Biochemist: The target is a winged helix-turn-helix transcriptional regulator from Ignavibacteria.

Its sequence is: MMENIRFFKALCDPNRLRILKMLQTRVLCVCELTEALGLAASTVSNHCKVLKEAGFLIEKKDGKWVNYGLNPAPADERIPRFLNELDFWLADKGDSIKWQETACRVDRNVICCR

The starting minibinder is: GFDYAAFGRDVQENARTKAEFAAIVRRWGRRHPELGVTDKVVSASADLYFLVVNESGDPPSAEQLETLAIVTFKYALLFPNQ

A model of the two together, with the target as the first chain:
Amino acid sequence: MMENIRFFKALCDPNRLRILKMLQTRVLCVCELTEALGLAASTVSNHCKVLKEAGFLIEKKDGKWVNYGLNPAPADERIPRFLNELDFWLADKGDSIKWQETACRVDRNVICCR
Amino acid sequence: GFDYAAFGRDVQENARTKAEFAAIVRRWGRRHPELGVTDKVVSASADLYFLVVNESGDPPSAEQLETLAIVTFKYALLFPNQ
Repeated sequence: MMENIRFFKALCDPNRLRILKMLQTRVLCVCELTEALGLAASTVSNHCKVLKEAGFLIEKKDGKWVNYGLNPAPADERIPRFLNELDFWLADKGDSIKWQETACRVDRNVICCR
Repeated sequence: GFDYAAFGRDVQENARTKAEFAAIVRRWGRRHPELGVTDKVVSASADLYFLVVNESGDPPSAEQLETLAIVTFKYALLFPNQ
């Protein structure tokens, strides 16, 4: 029961579904996700932690950037089944194309000039 | 299709307990037989609702409740024996 609850709870936030859709397009850093969602960086970091702990994401540092990508080999076989149907999950909340396009557009070098 | 946003608003306005949430799920299931709302779906969605409500210090937003409905009801349609 705890394993089922953790899986479903991770998916019961609209911004976490949006993060998953964006990461289907490409690997993104916290800065890019924050810009895309218009949320506080701490809120986005928390969402990514919840998704990572549920097995959806892996974290990878690239110099000063903390990148997130979809876990290529999740232990929970429900994860790839859910992600394969992510457009179905998002159909009533907004356009999957919108989040796909947003993920292509955000650029950490513009957002985080350092 | 099913109006998940209206469901979320109904829950936000009318449920404060797990039992009240379950009653709302049953009511919407009767109005929307295509969803296949069984006693299993009612029980599973109520457990998830209880967890979501208890993990936050704030009442869940209508958008969060809409998302819970999407996850619960669409999952039940795709995986009916889960």

Structural biologist: Every structure and binding outcome we discuss is a computed prediction, with no measurement behind it.

Biochemist: What does A5E do? Ala5, in the binder's first helix, has no consistent contact with the target.

Structural biologist: The variant is predicted to bind more weakly, so the starting design remains our template, the best so far. It has no reliable placement on the target, and contacts don't explain the loss.

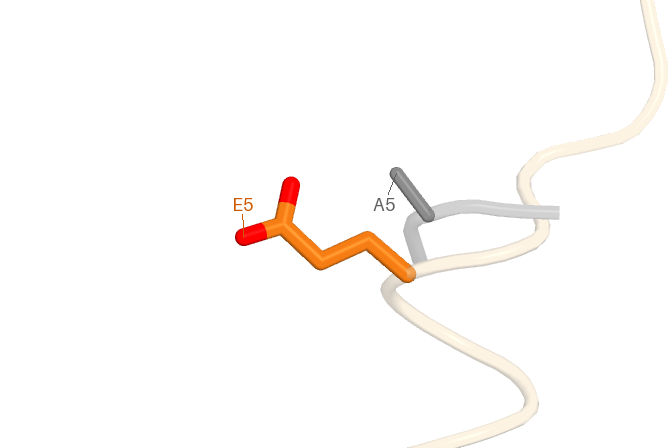
Close-up of A5E, old side chain gray and new one orange, with no target residue near enough to appear in blue. Only one of the repeated predictions is pictured each time, with dashes for its possible hydrogen bonds; the discussion ignores those that don't recur across predictions.

Biochemist: What about E63L with L68M, in helix 4? Glu63 rests against the target's Pro14 and forms a salt bridge with its Arg18, while Leu68 only grazes its Cys12.

Structural biologist: Predicted affinity falls, and the binder's position becomes uncertain. Losing the charge pair may be responsible, but the two swaps can't be separated.

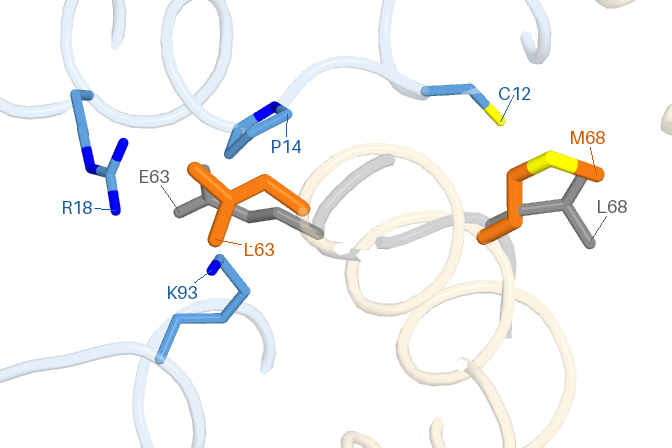
E63L and L68M laid onto the template's pose, with target Cys12, Pro14, Arg18 and Lys93.

Biochemist: And F79L? Phe79 sits in a binder loop and lies against the target's Arg81.

Structural biologist: It comes out behind in the prediction. No dependable pose emerges, though a flat ring may suit the arginine better than a smaller, branched leucine does.

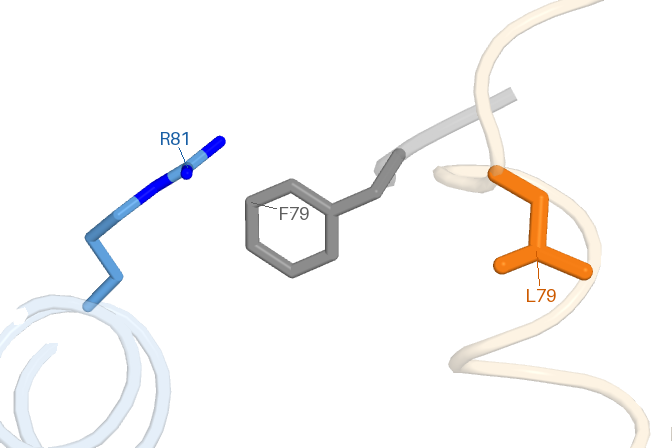
F79L laid onto the template's pose, beside target Arg81.

Biochemist: How does T72V fare? Thr72 is in helix 4 of the binder and makes no lasting target contact.

Structural biologist: Predicted affinity rises, and this becomes the template. Val72 has no regular partner on the target either, but the binder's Asp47 now meets target Met2. Replacing a hydroxyl with a methyl might improve the binder's own packing, an indirect effect the contacts can't establish.

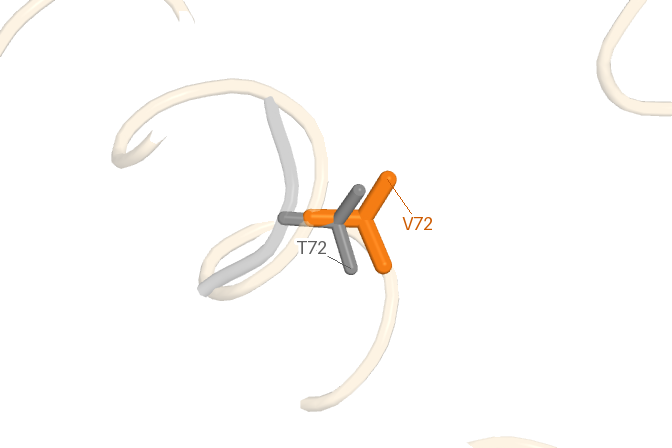
T72V, with no target residue close enough to draw.

Biochemist: Suppose T67S comes with F79Y. The binder's Thr67, in helix 4, touches target Cys12, Asp13 and Pro14, and Phe79 leans on target Arg81.

Structural biologist: That variant is predicted to bind far more weakly, with no trustworthy pose. Serine removes a methyl that may fill space at the interface, and tyrosine adds a hydroxyl that needs accommodating. Either could be at fault.

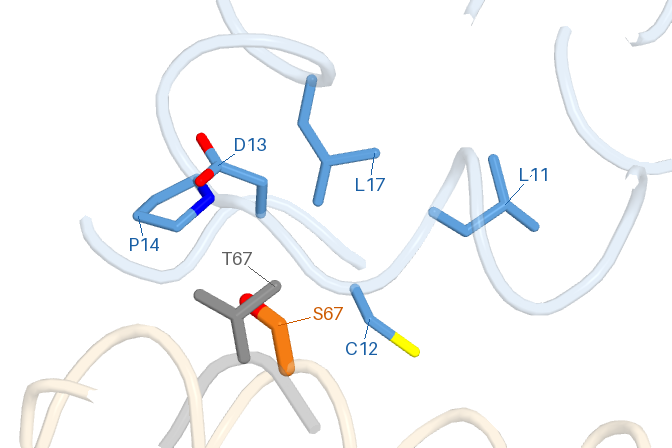
T67S among target Leu11, Cys12, Asp13, Pro14 and Leu17.

Biochemist: What happens with L51E and V71I together? The binder's Leu51, in helix 3, contacts target Ile5 and Lys9. Its Val71, in helix 4, sits against target Phe8, Leu11 and Cys12.

Structural biologist: The predicted effect is positive, and both swaps join the template. Glu51 keeps both neighbours and forms a salt bridge to Lys9, while the binder's Glu55 loses its own bridge to that lysine. Ile71 keeps valine's contacts and also reaches target Phe82 and Trp89. The new charge pair and a better-filled hydrophobic patch are both plausible causes, and neither can take sole credit.

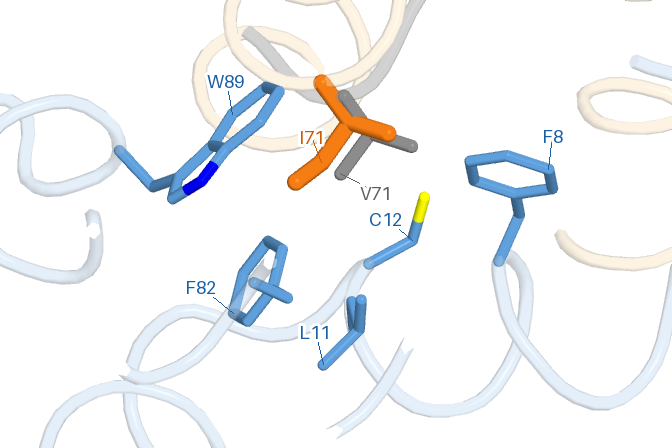
V71I with target Phe8, Leu11, Cys12, Phe82 and Trp89.

Biochemist: And L78R? Leu78, in the binder's helix 4, lies against the target's Phe88 and Trp89.

Structural biologist: This variant is predicted to bind more tightly, so the swap is carried forward. The new arginine trades those aromatic contacts for a salt bridge with target Glu85, and the binder's Ile70 loses touch with target Ala91. A long, positive side chain that reaches the acid seems to be worth more here than leucine's packing.

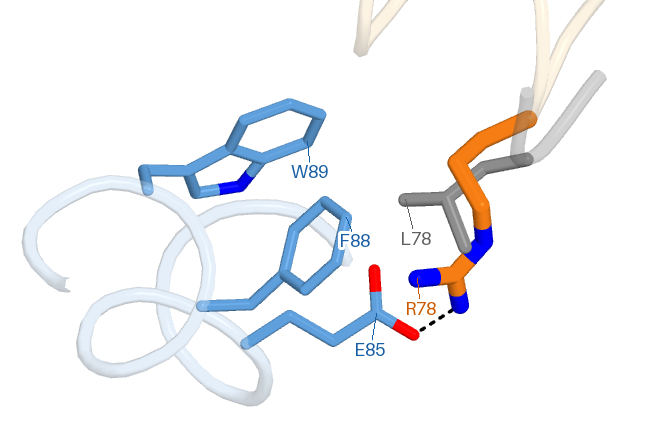
L78R with target Glu85, Phe88 and Trp89.

Biochemist: What does E55F do? In the current template, Glu55 of helix 3 lies along target Lys9 and pairs with target Arg16.

Structural biologist: It comes out behind the template in the prediction. Phe55 touches target Val50 and loses both earlier partners. That hydrophobic contact probably doesn't repay the missing salt bridge.

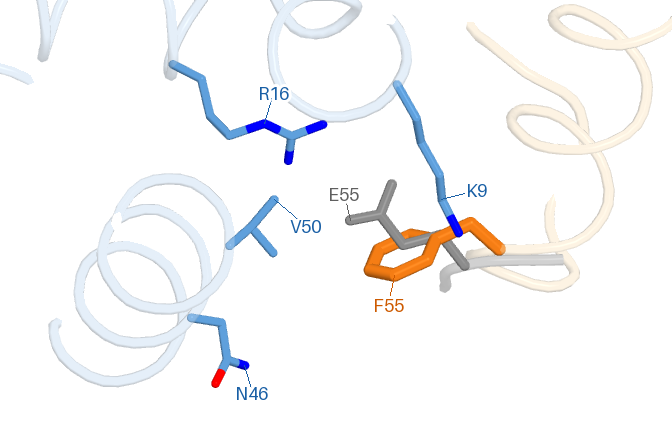
E55F with target Lys9, Arg16, Asn46 and Val50.

Biochemist: What about E55K, reversing the charge of that same neighbour of Lys9 and Arg16?

Structural biologist: Predicted affinity falls sharply. Lys55 still touches target Lys9, but this brings two positive charges together, and the Arg16 bridge is gone. The binder's Glu51 also loses its packing against Lys9, although its Arg78 gains some against target Glu85. Repulsion where there was attraction likely contributes.

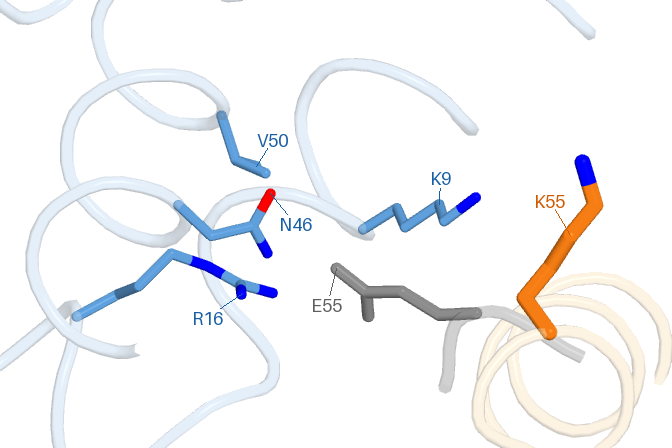
E55K with target Lys9, Arg16, Asn46 and Val50.

Biochemist: How does A5E behave on the present template? The binder's Ala5 still has no regular partner on the target.

Structural biologist: This time it comes out ahead in the prediction and is kept. Glu5 makes no persistent target contact, though the binder's Ile70 regains target Ala91. The contacts offer no direct explanation, but evidently a swap's predicted effect can reverse when the rest of the sequence changes.

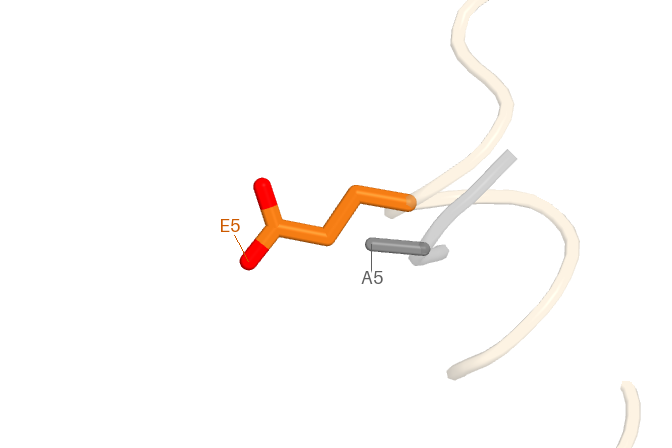
A5E, with no target residue within drawing distance.

Biochemist: What if E51L and I71V restore the original residues? Glu51 touches target Ile5 and bridges to Lys9, and Ile71 now contacts target Leu11, Cys12 and Phe82.

Structural biologist: The predicted effect is strongly negative, and the binder can't be placed with confidence. That agrees with the earlier gain from this pair, again without dividing the credit.

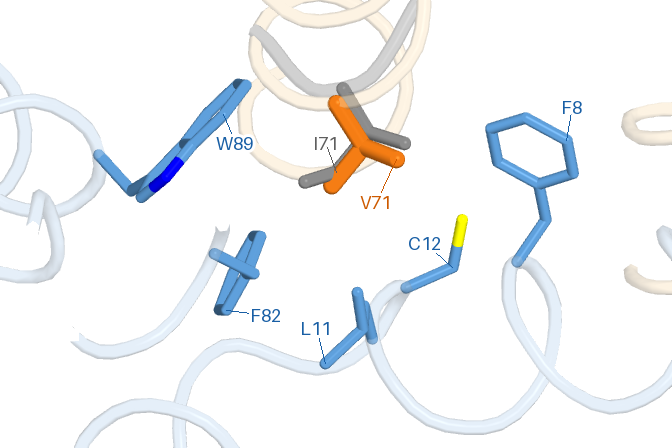
I71V with target Phe8, Leu11, Cys12, Phe82 and Trp89.

Biochemist: And E51S alone, changing the glutamate that meets target Ile5 and Lys9?

Structural biologist: It is predicted to bind much more weakly. Ser51 hydrogen-bonds to Lys9 but loses the salt bridge and the packing. The binder's Leu68 gains target Cys12, while its Thr67, Ile70 and Tyr75 lose target Pro14, Ala91 and Phe7, respectively. A short, neutral side chain apparently can't stand in for glutamate.

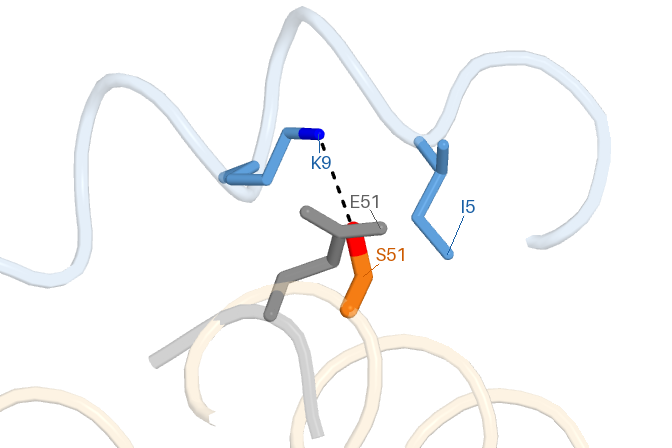
E51S beside target Ile5 and Lys9.

Biochemist: What comes of G57D with Q64N? Gly57, in a binder loop, has no stable target contact. Gln64, in helix 4, hydrogen-bonds to the target's Asp13 and touches its Pro14.

Structural biologist: Predicted affinity is about unchanged, and the template stays. Asp57 finds no steady partner, while Asn64 keeps the hydrogen bond and lies against target Cys12 and Asp13. The pose shifts: the binder's Leu48 trades target Lys9 and Cys12 for Asn4, and its Glu51 loses packing with Lys9, while its Leu68 and Ile71 pick up target Cys12 and Phe8, respectively. The gains and losses may simply cancel.

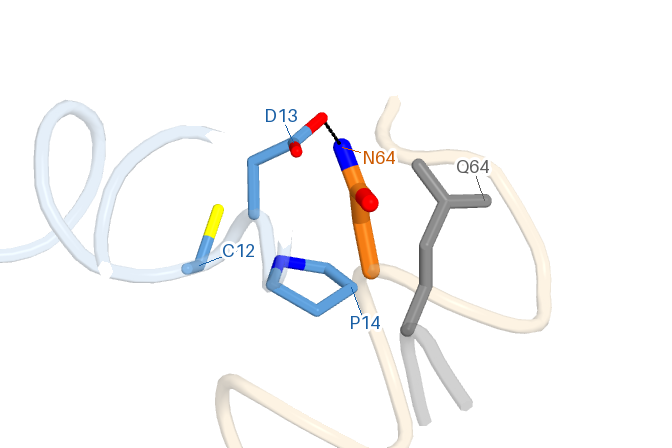
Q64N with target Cys12, Asp13 and Pro14.

Biochemist: What about E55N? It puts a neutral amide where the binder's glutamate touches target Lys9 and pairs with Arg16.

Structural biologist: That comes out far behind in the prediction. Asn55 retains Lys9 but lacks the Arg16 bridge. The binder's Glu51, Gln64 and Tyr75 each lose some packing, though its Ile71 gains target Phe8 and its Lys74 bonds to the backbone of target Leu90. Since a neutral residue also does badly, losing the acid seems costly even without repulsion.

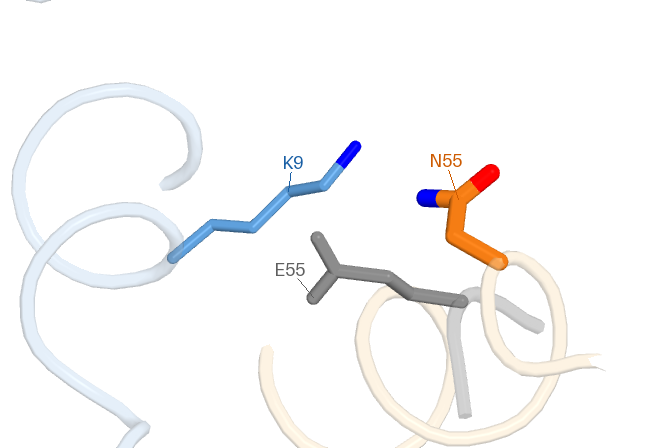
E55N beside target Lys9, with the old binder laid onto the new pose.

Biochemist: And E55R with Q82Y? Glu55 has those same partners, and the binder's terminal Gln82 rests against the target's Arg78.

Structural biologist: Predicted affinity falls steeply, leaving no reliable pose to inspect. Arginine near the target's basic Lys9 and Arg16 would fit the pattern at position 55, but the tyrosine may contribute too.

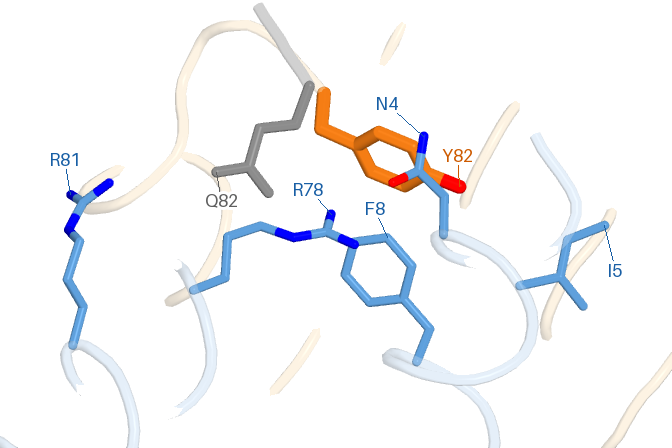
Q82Y with target Asn4, Ile5, Phe8, Arg78 and Arg81.

Biochemist: How does E51D fare? It shortens the acid that lies against target Ile5 and bridges to Lys9.

Structural biologist: The predicted effect is large and negative. Asp51 still touches Lys9, but both the salt bridge and the Ile5 contact disappear. The binder's Tyr75 loses target Phe82, while its Ile71 gains target Phe8. Charge alone appears insufficient, and glutamate's extra methylene probably supplies the necessary reach.

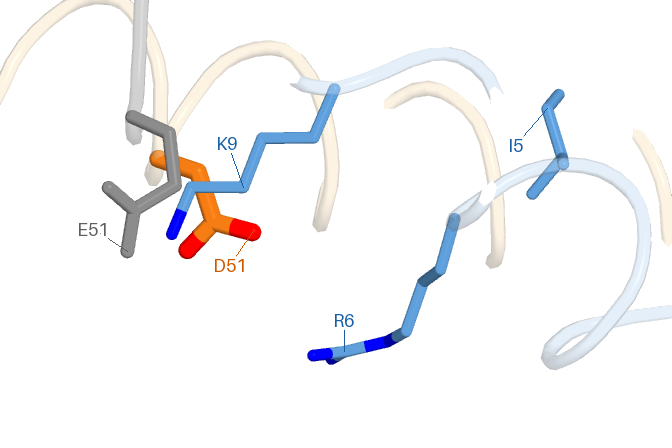
E51D with target Ile5, Arg6 and Lys9.

Biochemist: What does E66Y do? Glu66, in the binder's helix 4, only brushes target Ala91.

Structural biologist: The variant is predicted to bind far more weakly. Tyr66 settles against Ala91 and the binder's Ile71 gains target Phe8, but Ile71 loses target Phe82, and the binder's Gln64 loses its hydrogen bond to target Asp13. The ring may gain a local contact at the expense of the fit elsewhere.

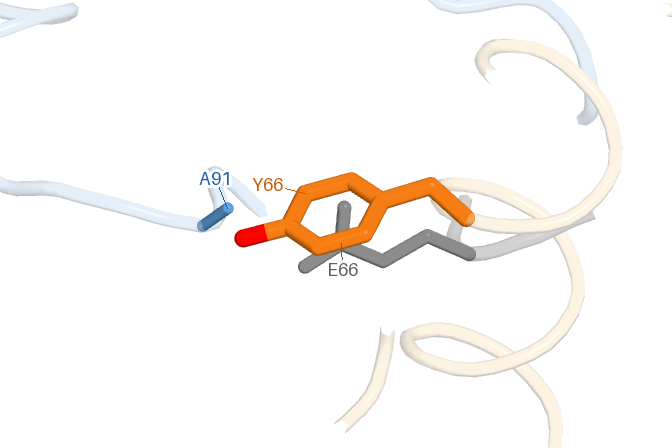
E66Y beside target Ala91.

Biochemist: And E66D, a shorter acid at that glancing contact with Ala91?

Structural biologist: It too comes out far behind in the prediction, with its placement unresolved. Neither added bulk nor lost charge accounts for both swaps here. Glutamate may support the helix better than either replacement, but its slight target contact doesn't explain the results.

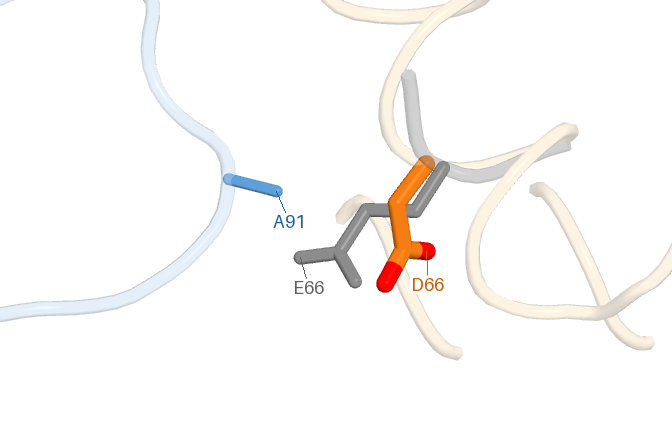
E66D beside target Ala91.

Biochemist: Which design is best overall?

Structural biologist: The template carrying A5E, L51E, V71I, T72V and L78R. It is predicted to bind far more tightly than the starting design, and its interface is modelled with confidence.

Its sequence is: GFDYEAFGRDVQENARTKAEFAAIVRRWGRRHPELGVTDKVVSASADLYFEVVNESGDPPSAEQLETLAIIVFKYALRFPNQ

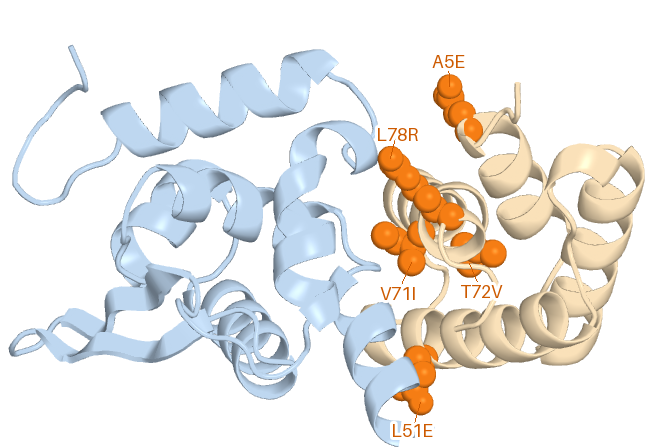
The whole final complex, target pale blue and binder pale orange, with side chains that differ from the start as orange spheres.

Biochemist: So what does this target want from a binder?

Structural biologist: The predictions favor a hydrophobic centre on helices 3 and 4, flanked by matched charges. The binder's Leu48, Thr67, Ile70, Ile71 and Tyr75 cover a target surface that includes Phe8, Leu11, Cys12, Phe82 and Trp89. None of those binder positions is varied alone, so their support comes from modelled contacts and, for Thr67 and Ile71, paired swaps.

The clearest preferences are glutamate at 51 for target Lys9, glutamate at 55 for target Arg16, and arginine at 78 for target Glu85. In the model, the binder's Glu63 also pairs with target Arg18, its Gln64 hydrogen-bonds to target Asp13, and its Lys74 to the backbone of target Phe88. Away from the interface, the predictions favor the binder's Val72 and, only in the later template, Glu5.

They argue against neutral or positive residues at 55, shorter side chains at 51, leucine for the binder's Phe79, and tyrosine or aspartate for its Glu66. Even where aspartate preserves glutamate's charge, at 51 and 66, predicted affinity falls a long way.